# Reading a nanobody interface with a YolD-like protein

A methionine on a strand of the target, a YolD-like protein from Paenibacillaceae, offers a binder both a backbone to pair with and a nonpolar side chain to lean against.

Target sequence: MRVLQFLLNAPIRRRIRTLQAKLELLANRVEQLELTLEASGFPDIETREKLYMSMGKPLTVLVGDSVIQGTLFSILNESLELRDDSGQLVMIPLPRITAIRF

Starting nanobody: QVQLQESGGGLVQAGESLRLSCAASGGFAGLRAMGWFRQAPGKEREFVASIYLRSGVIYAMDFVKGRFTISRDNSKNTLYLQMNSLKPEDTAVYYCAANLRLLPRLPPEDVDYWGQGTQVTVSS

The two are predicted to dock like this:
């Protein structure tokens, strides 16, 4: 009985190990991306200059796993102000931005 | 179960300032956003501003710009609304709100937790 039940559970155990390996791989990929962003000093001087040139234009801002789309309304010392498609003001802390698409 | 307690309301004269506080207690785990709503007499409850708790992204109505500031104290799980240059039309009951999901605008029907409200009265 134990040998048969062990053999019957082998596909399930293999799938669990595969899922755990994928989760660990994804966690490592997220960590490496975060370290890369911190090392880059984002938003860097070049990106800040592009922001000033993008006043009144649409852009996409990534903040962690959130994607925020809107028109750049103003640039404050530590935040961006966007106006989204519904006309709502959105204020985004610059240090929390992970990427910007112009 | 999250409980929200507002404080800091009162009677002030036009042009003065007030700071509202909202302390969150109970099952705080899982909250993603907090915000403020207000309800003037005879009107529907309206969104004022909200903040995403992890990212610090703020959504606000136009009437908030330049006068009201939403903020929070992470160490005390307290939400603030600093209201400057108050006008009689700002007279309302102000409600703290908290939500388990991130919503760009926090619709009243989608709010998970409400406070009991604090009265703000601005006389001319």
């Amino acid at each position: 009985m134990r040998v048969l039940q062990f053999l019957l559970n082998a596909p399930i155990r293999r799938r669990i190990r595969t899922l755990q390996a994928k989760l660990e791989l994804l966690a490592n990929r997220v960590e490496q991306l975060e370290l890369t962003l911190e090392a880059s000093g984002f938003p860097d001087i070049e990106t800040r200059e592009k922001l000033y040139m993008s006043m009144g234009k649409p852009l996409t801002v990534l903040v962690g796993d959130s994607v925020i789309q809107g028109t750049l309304f103003s640039i404050l010392n530590e935040s961006l102000e966007l106006r989204d498609d519904s006309g709502q003001l959105v204020m985004i802390p610059l240090p929390r931005i992970t990427a910007i698409r112009f | 179960q999250v409980q929200l307690q507002e404080s800091g309301g009162g009677l002030v004269q036009a042009g003065e300032s007030l700071r509202l506080s909202c302390a969150a207690s109970g099952g705080f785990a899982g909250l993603r956003a907090m915000g403020w709503f207000r309800q003037a007499p005879g009107k529907e409850r309206e969104f004022v501003a909200s903040i995403y708790l992890r990212s610090g992204v703020i959504y606000a109505m136009d009437f908030v710009k330049g006068r009201f500031t939403i903020s929070r104290d992470n160490s005390k799980n307290t939400l603030y609304l600093q209201m400057n240059s108050l006008k009689p039309e700002d007279t309302a009951v102000y409600y703290c709100a908290a939500n388990l999901r991130l919503l760009p605008r926090l619709p009243p029907e989608d709010v998970d937790y409400w406070g009991q409200g604090t009265q703000v009265t601005v006389s001319s």

None of these binders has been made or tested; all structures and binding effects are predictions. Residues are numbered sequentially along each chain, not by an antibody scheme.

That methionine is the target's M91. Binder I58, in CDR2, rests against it and pairs with its backbone, while framework A60 pairs with target L89. Binder V57 sits among target V63, I68 and I92, and binder Y59 lies against target Q88 and V90. Framework D62 and K65 form salt bridges with target R83 and E81, respectively.

Each step mutates the reference, meaning the best design so far, and is compared with it.

## The CDR2 strand and its neighbors

True or false: with V57E+Y59R+R105H, the nanobody is predicted to bind less well than the starting reference. True, and by a wide margin. The variant cannot be placed reliably on the target. Both CDR2 mutations bring charge to a largely nonpolar surface, a plausible cost, while CDR3 gives up the arginine that touches target Q88. The separate effects are unknown.

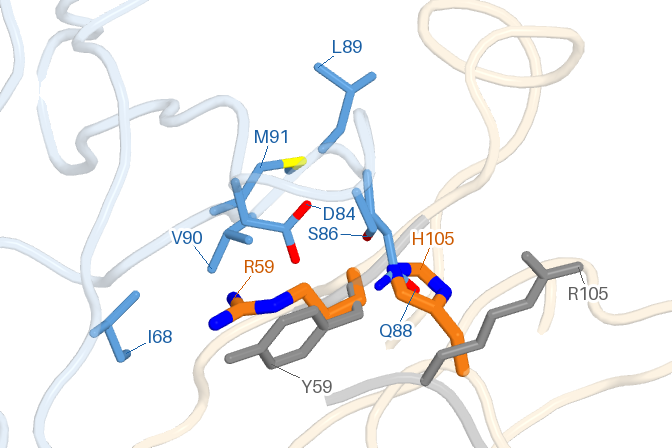
Y59R+R105H is laid onto the earlier pose near target I68, Q88 and V90, with old side chains gray, new ones orange and target residues blue. These views use one predicted model apiece and draw its polar contacts as dashes; the text follows the consensus of the predictions, so the two can differ.

Does R54T+Y59D+L102F gain or lose predicted affinity relative to the reference? It loses a great deal. In the reference, binder R54 hydrogen-bonds through its backbone to target R96, and CDR3's L102 grazes target S66. The variant has no dependable pose, though a short, charged aspartate seems a poor substitute for the ring covering target V90.

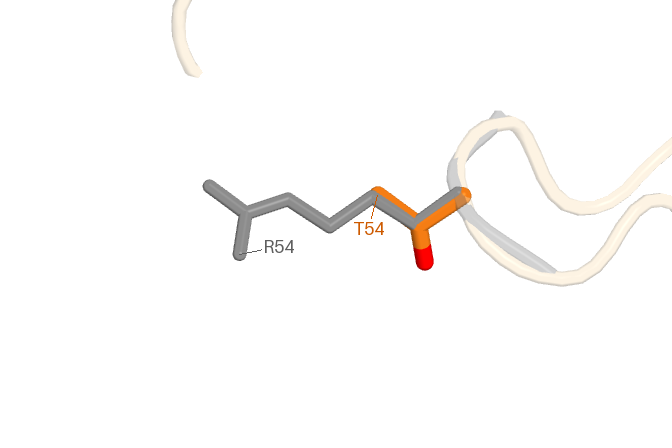
R54T is laid onto the earlier pose, with no target residue close enough to draw.

Would swapping the reference for S55N+V57F+R105K improve predicted binding? No, it is a large setback. Binder S55 only skims target V63, P93 and R96, and lysine preserves the charge at 105. Suspicion therefore falls on phenylalanine crowding the space that V57 fills, but no trustworthy complex emerges to confirm it.

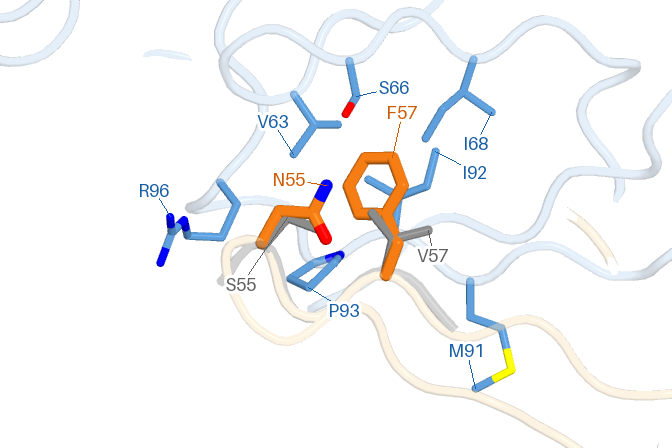
S55N+V57F is overlaid on the earlier pose beside target V63, I68, I92 and P93.

True or false: with R54A+S55V+P107R, modelled binding falls below that of the reference. False; it is far better, and this variant becomes the reference. V55 settles against target V63, which serine only brushed, probably extending the nonpolar patch around binder V57. A54 keeps the backbone hydrogen bond to target R96, which needs no long side chain. Position 107 makes no lasting contact before or after, and binder R105 leaves target Q88. The valine is the most visible explanation, although it is not tested alone.

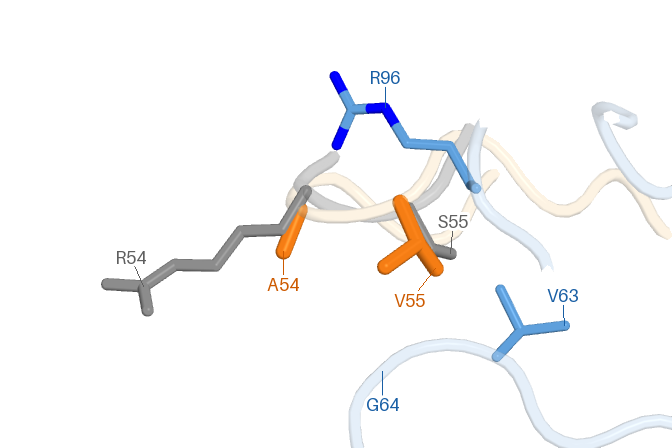
R54A+S55V is shown with target V63, G64 and R96.

Can you tell whether I58T raises or lowers predicted affinity? It lowers it sharply. Isoleucine meets target M91 through both backbone and side chain, and the threonine variant finds no convincing pose. Since threonine could offer the same backbone pairing, the loss suggests that the larger, nonpolar side chain helps hold the strands together.

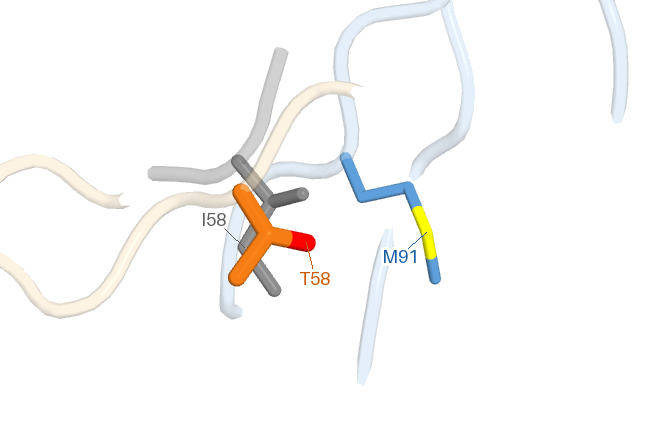
I58T is laid onto the earlier pose next to target M91.

Would Y52H+V57W+Y59Q be expected to bind better than the reference? No, much worse. Binder Y52 has only a glancing contact with target S66, whereas V57 and Y59 cover the nonpolar face. Tryptophan may be too large for the valine's place, and glutamine gives up an aromatic surface. The new contacts are too uncertain to read.

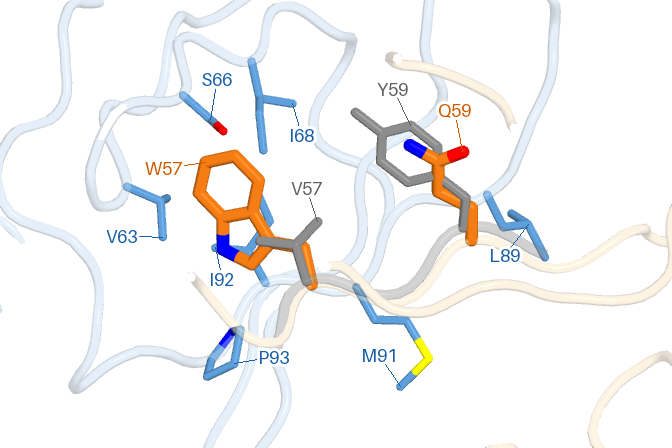
V57W+Y59Q is overlaid on the earlier pose near target V63, I68, L89 and I92.

## The target's loops and the rim of the site

True or false: P104Q weakens predicted binding. False; it is about as good, and the reference stays. This CDR3 position hydrogen-bonds to target Q88 through its backbone with either residue. Glutamine adds a hydrogen bond to the backbone of target V67, but may simply be trading away a similar bond to water.

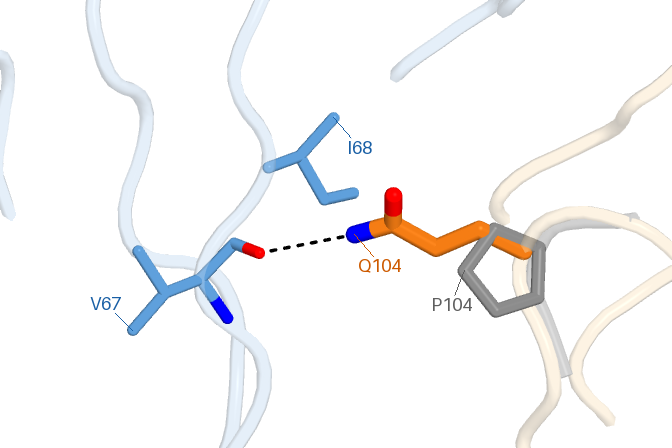
P104Q is shown beside target V67 and I68.

Does Y52D gain or lose affinity in the prediction? It gains, and the mutation is carried forward. Aspartate, like tyrosine, only grazes target S66. The difference appears in CDR1, where binder R32 now forms a salt bridge with target D65 and a hydrogen bond with S66. A smaller, acidic residue in CDR2 may give that arginine room or help orient it, so the benefit seems indirect.

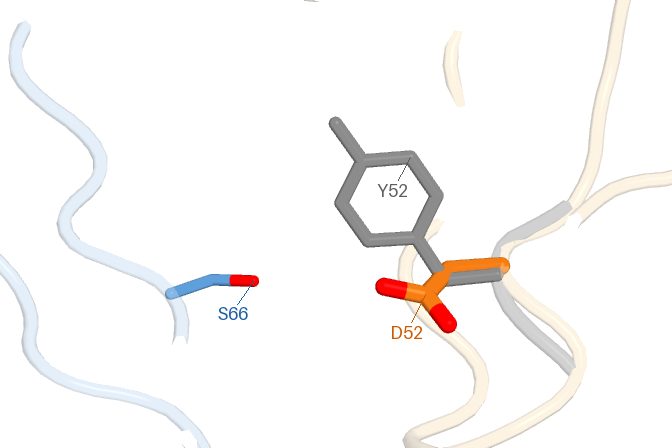
Y52D is shown beside target S66.

Would replacing the reference with R32Y+D52G+Y59L improve modelled binding? No, it sets it far back. Tyrosine cannot supply R32's charge to target D65, glycine removes the aspartate just gained, and leucine changes the shape presented to target V90. Any of these could matter, and without a credible pose they cannot be told apart.

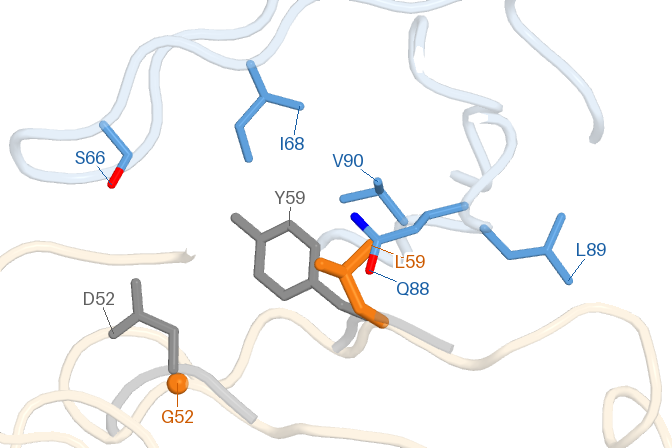
D52G+Y59L is laid onto the earlier pose near target S66, I68, Q88 and V90.

True or false: with R105K, the binder is expected to hold the target less well. False; it does about equally well, and the reference is kept. By now binder R105 lies against target S86 and hydrogen-bonds to its backbone. Lysine keeps the contact without the bond, which suggests that this bond contributes little.

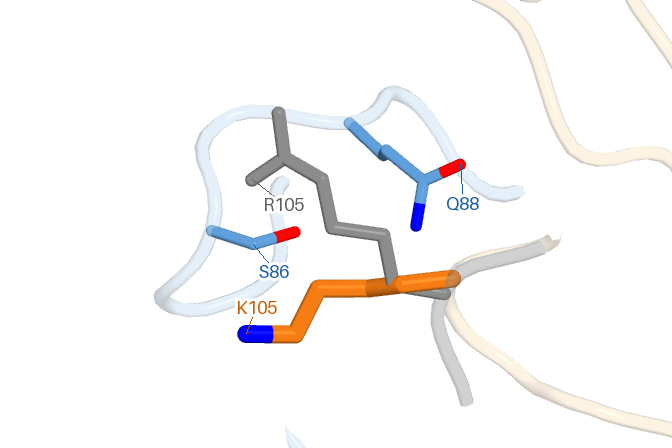
R105K is shown with target S86 and Q88.

Is predicted affinity gained or lost with D52Y+A54R+V55S? It is lost. These mutations restore the starting CDR2. Binder R32 lets go of target D65 and S66, serine only skims the V63 that valine rested on, and R54 has just a faint contact with target R96. Binder R107 is still present, so it is evidently not enough to sustain the earlier gains in full.

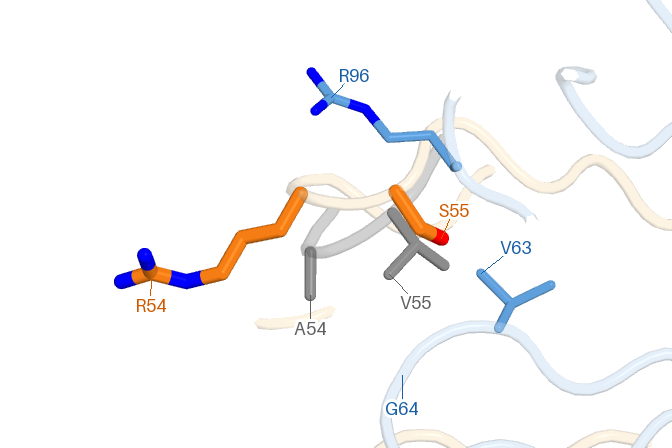
A54R+V55S is shown with target V63, G64 and R96.

Would adopting P104H improve predicted binding? No, it is a sideways move, and proline stays. The backbone hydrogen bond to target Q88 survives, while binder R105 no longer rests against target S86. Proline, glutamine and histidine all serve about equally, as one might expect where the main chain makes the contact.

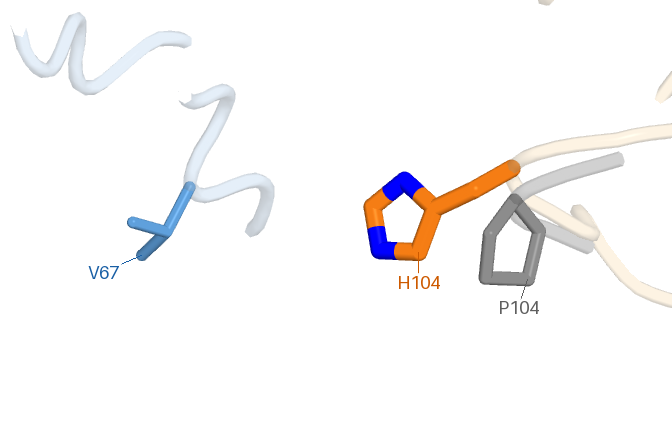
P104H is shown beside target V67.

## CDR1 and the surrounding binding face

True or false: A33Q leaves the binder with weaker predicted binding than the reference. False; it is stronger, and this variant becomes the reference. Neither alanine nor glutamine at this CDR1 position touches the target consistently. Neighboring R32 even loses its hydrogen bond to target S66, though it keeps the salt bridge to D65. The contacts do not explain the gain.

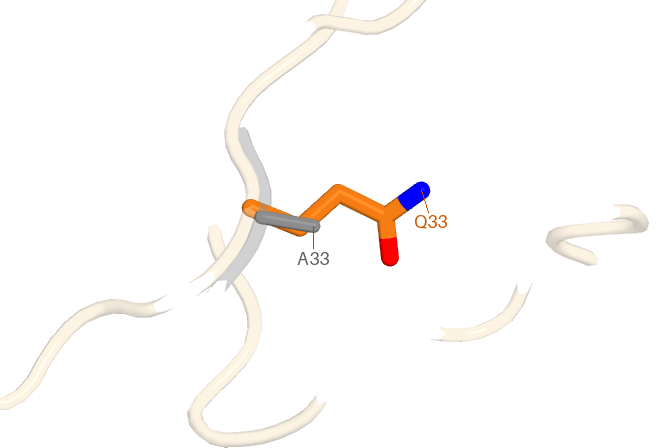
A33Q is shown, with no target residue near enough to draw.

Could you say whether V55S+I58Y+P104H gains or loses computed affinity? It loses. Y58 retains both backbone pairing and side-chain contact with target M91, and H104 retains the backbone bond to target Q88. The clearest change is serine's looser contact with target V63. That fits the earlier loss involving V55S, although a cost from the bulkier tyrosine cannot be excluded.

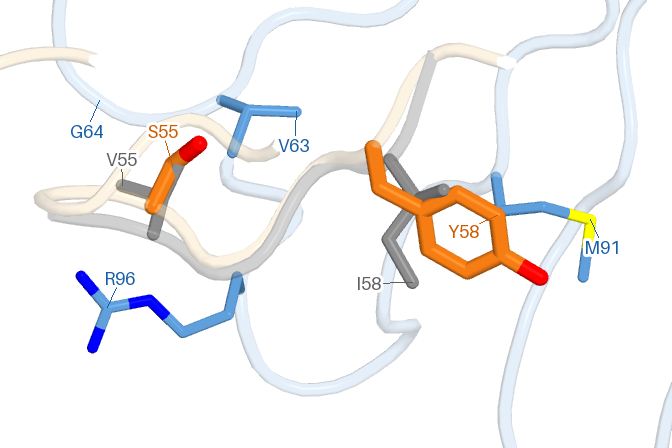
V55S+I58Y is shown with target V63, G64, M91 and R96.

Would trading the reference for R32T give a better predicted binder? No, a far poorer one. Arginine reaches target D65 to form a salt bridge, while the short, neutral threonine makes no lasting contact. As the only mutation here, it points to that charge pair as an important anchor for the current design.

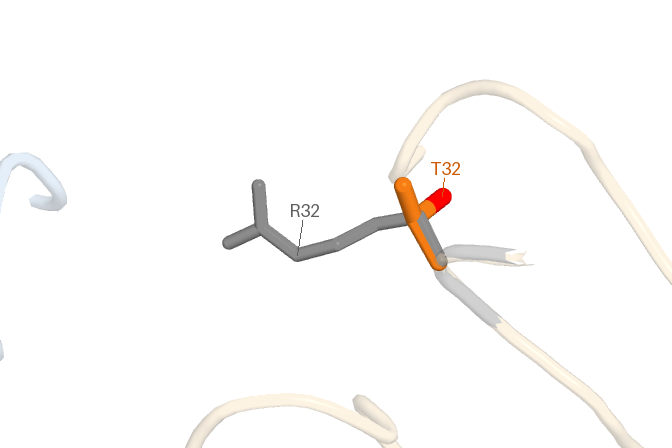
R32T is shown with the old binder laid onto the new pose and no target residue close enough to draw.

True or false: V57L lowers predicted affinity. True, and greatly. Leucine still meets target I68 and I92 but loses V63. It is just one carbon larger than valine, yet it branches farther from the backbone. The patch appears to select for shape as well as nonpolar character, consistent with the losses in variants carrying phenylalanine or tryptophan here.

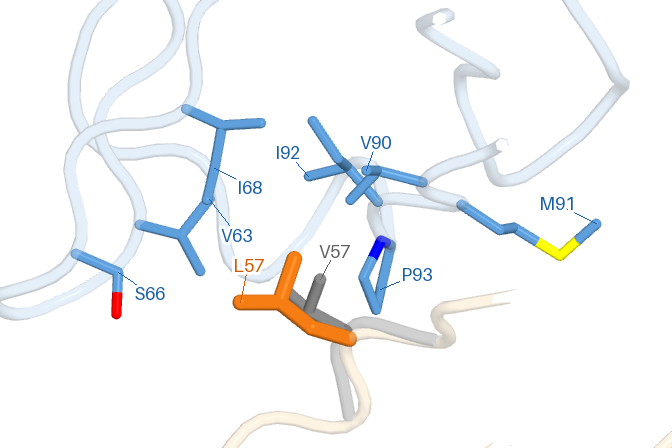
V57L is shown among target V63, I68, V90 and I92.

Does L102Y add to or subtract from predicted affinity? It subtracts heavily. Both leucine and tyrosine at this CDR3 position merely brush target S66, so the contacts leave the result unexplained. The larger ring might disturb the arrangement of the binder's loops, but that is conjecture.

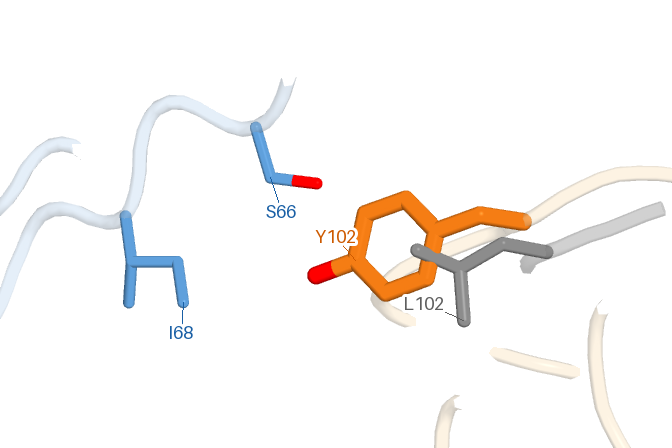
L102Y is shown near target S66 and I68.

Would R32F improve on the reference's modelled binding? No, it is a major setback. The salt bridge with target D65 disappears, and phenylalanine finds no stable contact in its place. A large aromatic residue thus fails much as small, polar threonine does, suggesting that this position needs positive charge on a long side chain.

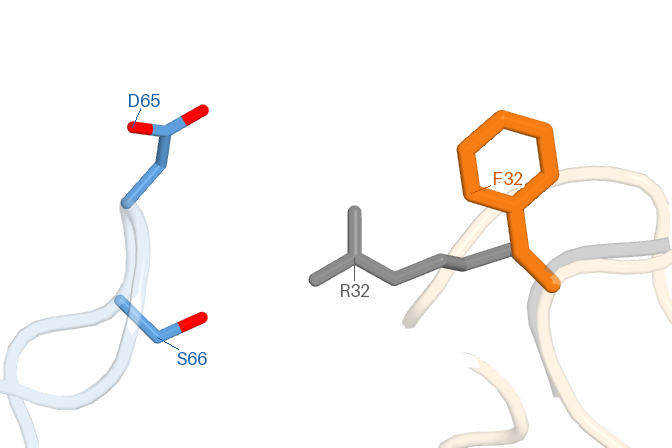
R32F is shown beside target D65 and S66.

## The whole interface

The best design overall carries A33Q+Y52D+R54A+S55V+P107R. It is predicted to bind far better than the starting nanobody, with a confidently modelled interface.

Final sequence: QVQLQESGGGLVQAGESLRLSCAASGGFAGLRQMGWFRQAPGKEREFVASIDLAVGVIYAMDFVKGRFTISRDNSKNTLYLQMNSLKPEDTAVYYCAANLRLLPRLRPEDVDYWGQGTQVTVSS

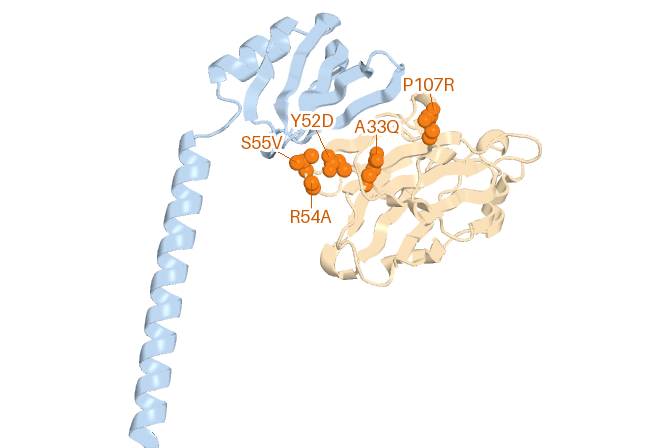
The final complex has the target in pale blue and the binder in pale orange, with side chains that differ from the start as orange spheres.

The predictions favor a binder that pairs its backbone with target M91 and L89, through I58 and A60, and covers the adjacent nonpolar surface with closely fitting side chains. That means valines at 55 and 57 against target V63, isoleucine at 58 against M91, and tyrosine at 59 against V90. The evidence for 55 and 59 comes only from combined mutations. The framework salt bridges from D62 and K65 persist, though no step tests them.

At the target's D65 loop, the predictions favor arginine at binder position 32, helped by aspartate at 52. Glutamine at 33 and leucine at 102 are also preferred, for reasons the contacts do not reveal. There is more freedom at 104, which binds through its backbone, and at 105, which accepts lysine.

The changes they disfavor are a larger side chain at 57, even leucine, along with threonine at 58, tyrosine at 102 and loss of the positive charge at 32. Serine at 55 and charged residues at 57 or 59 are probably best avoided too.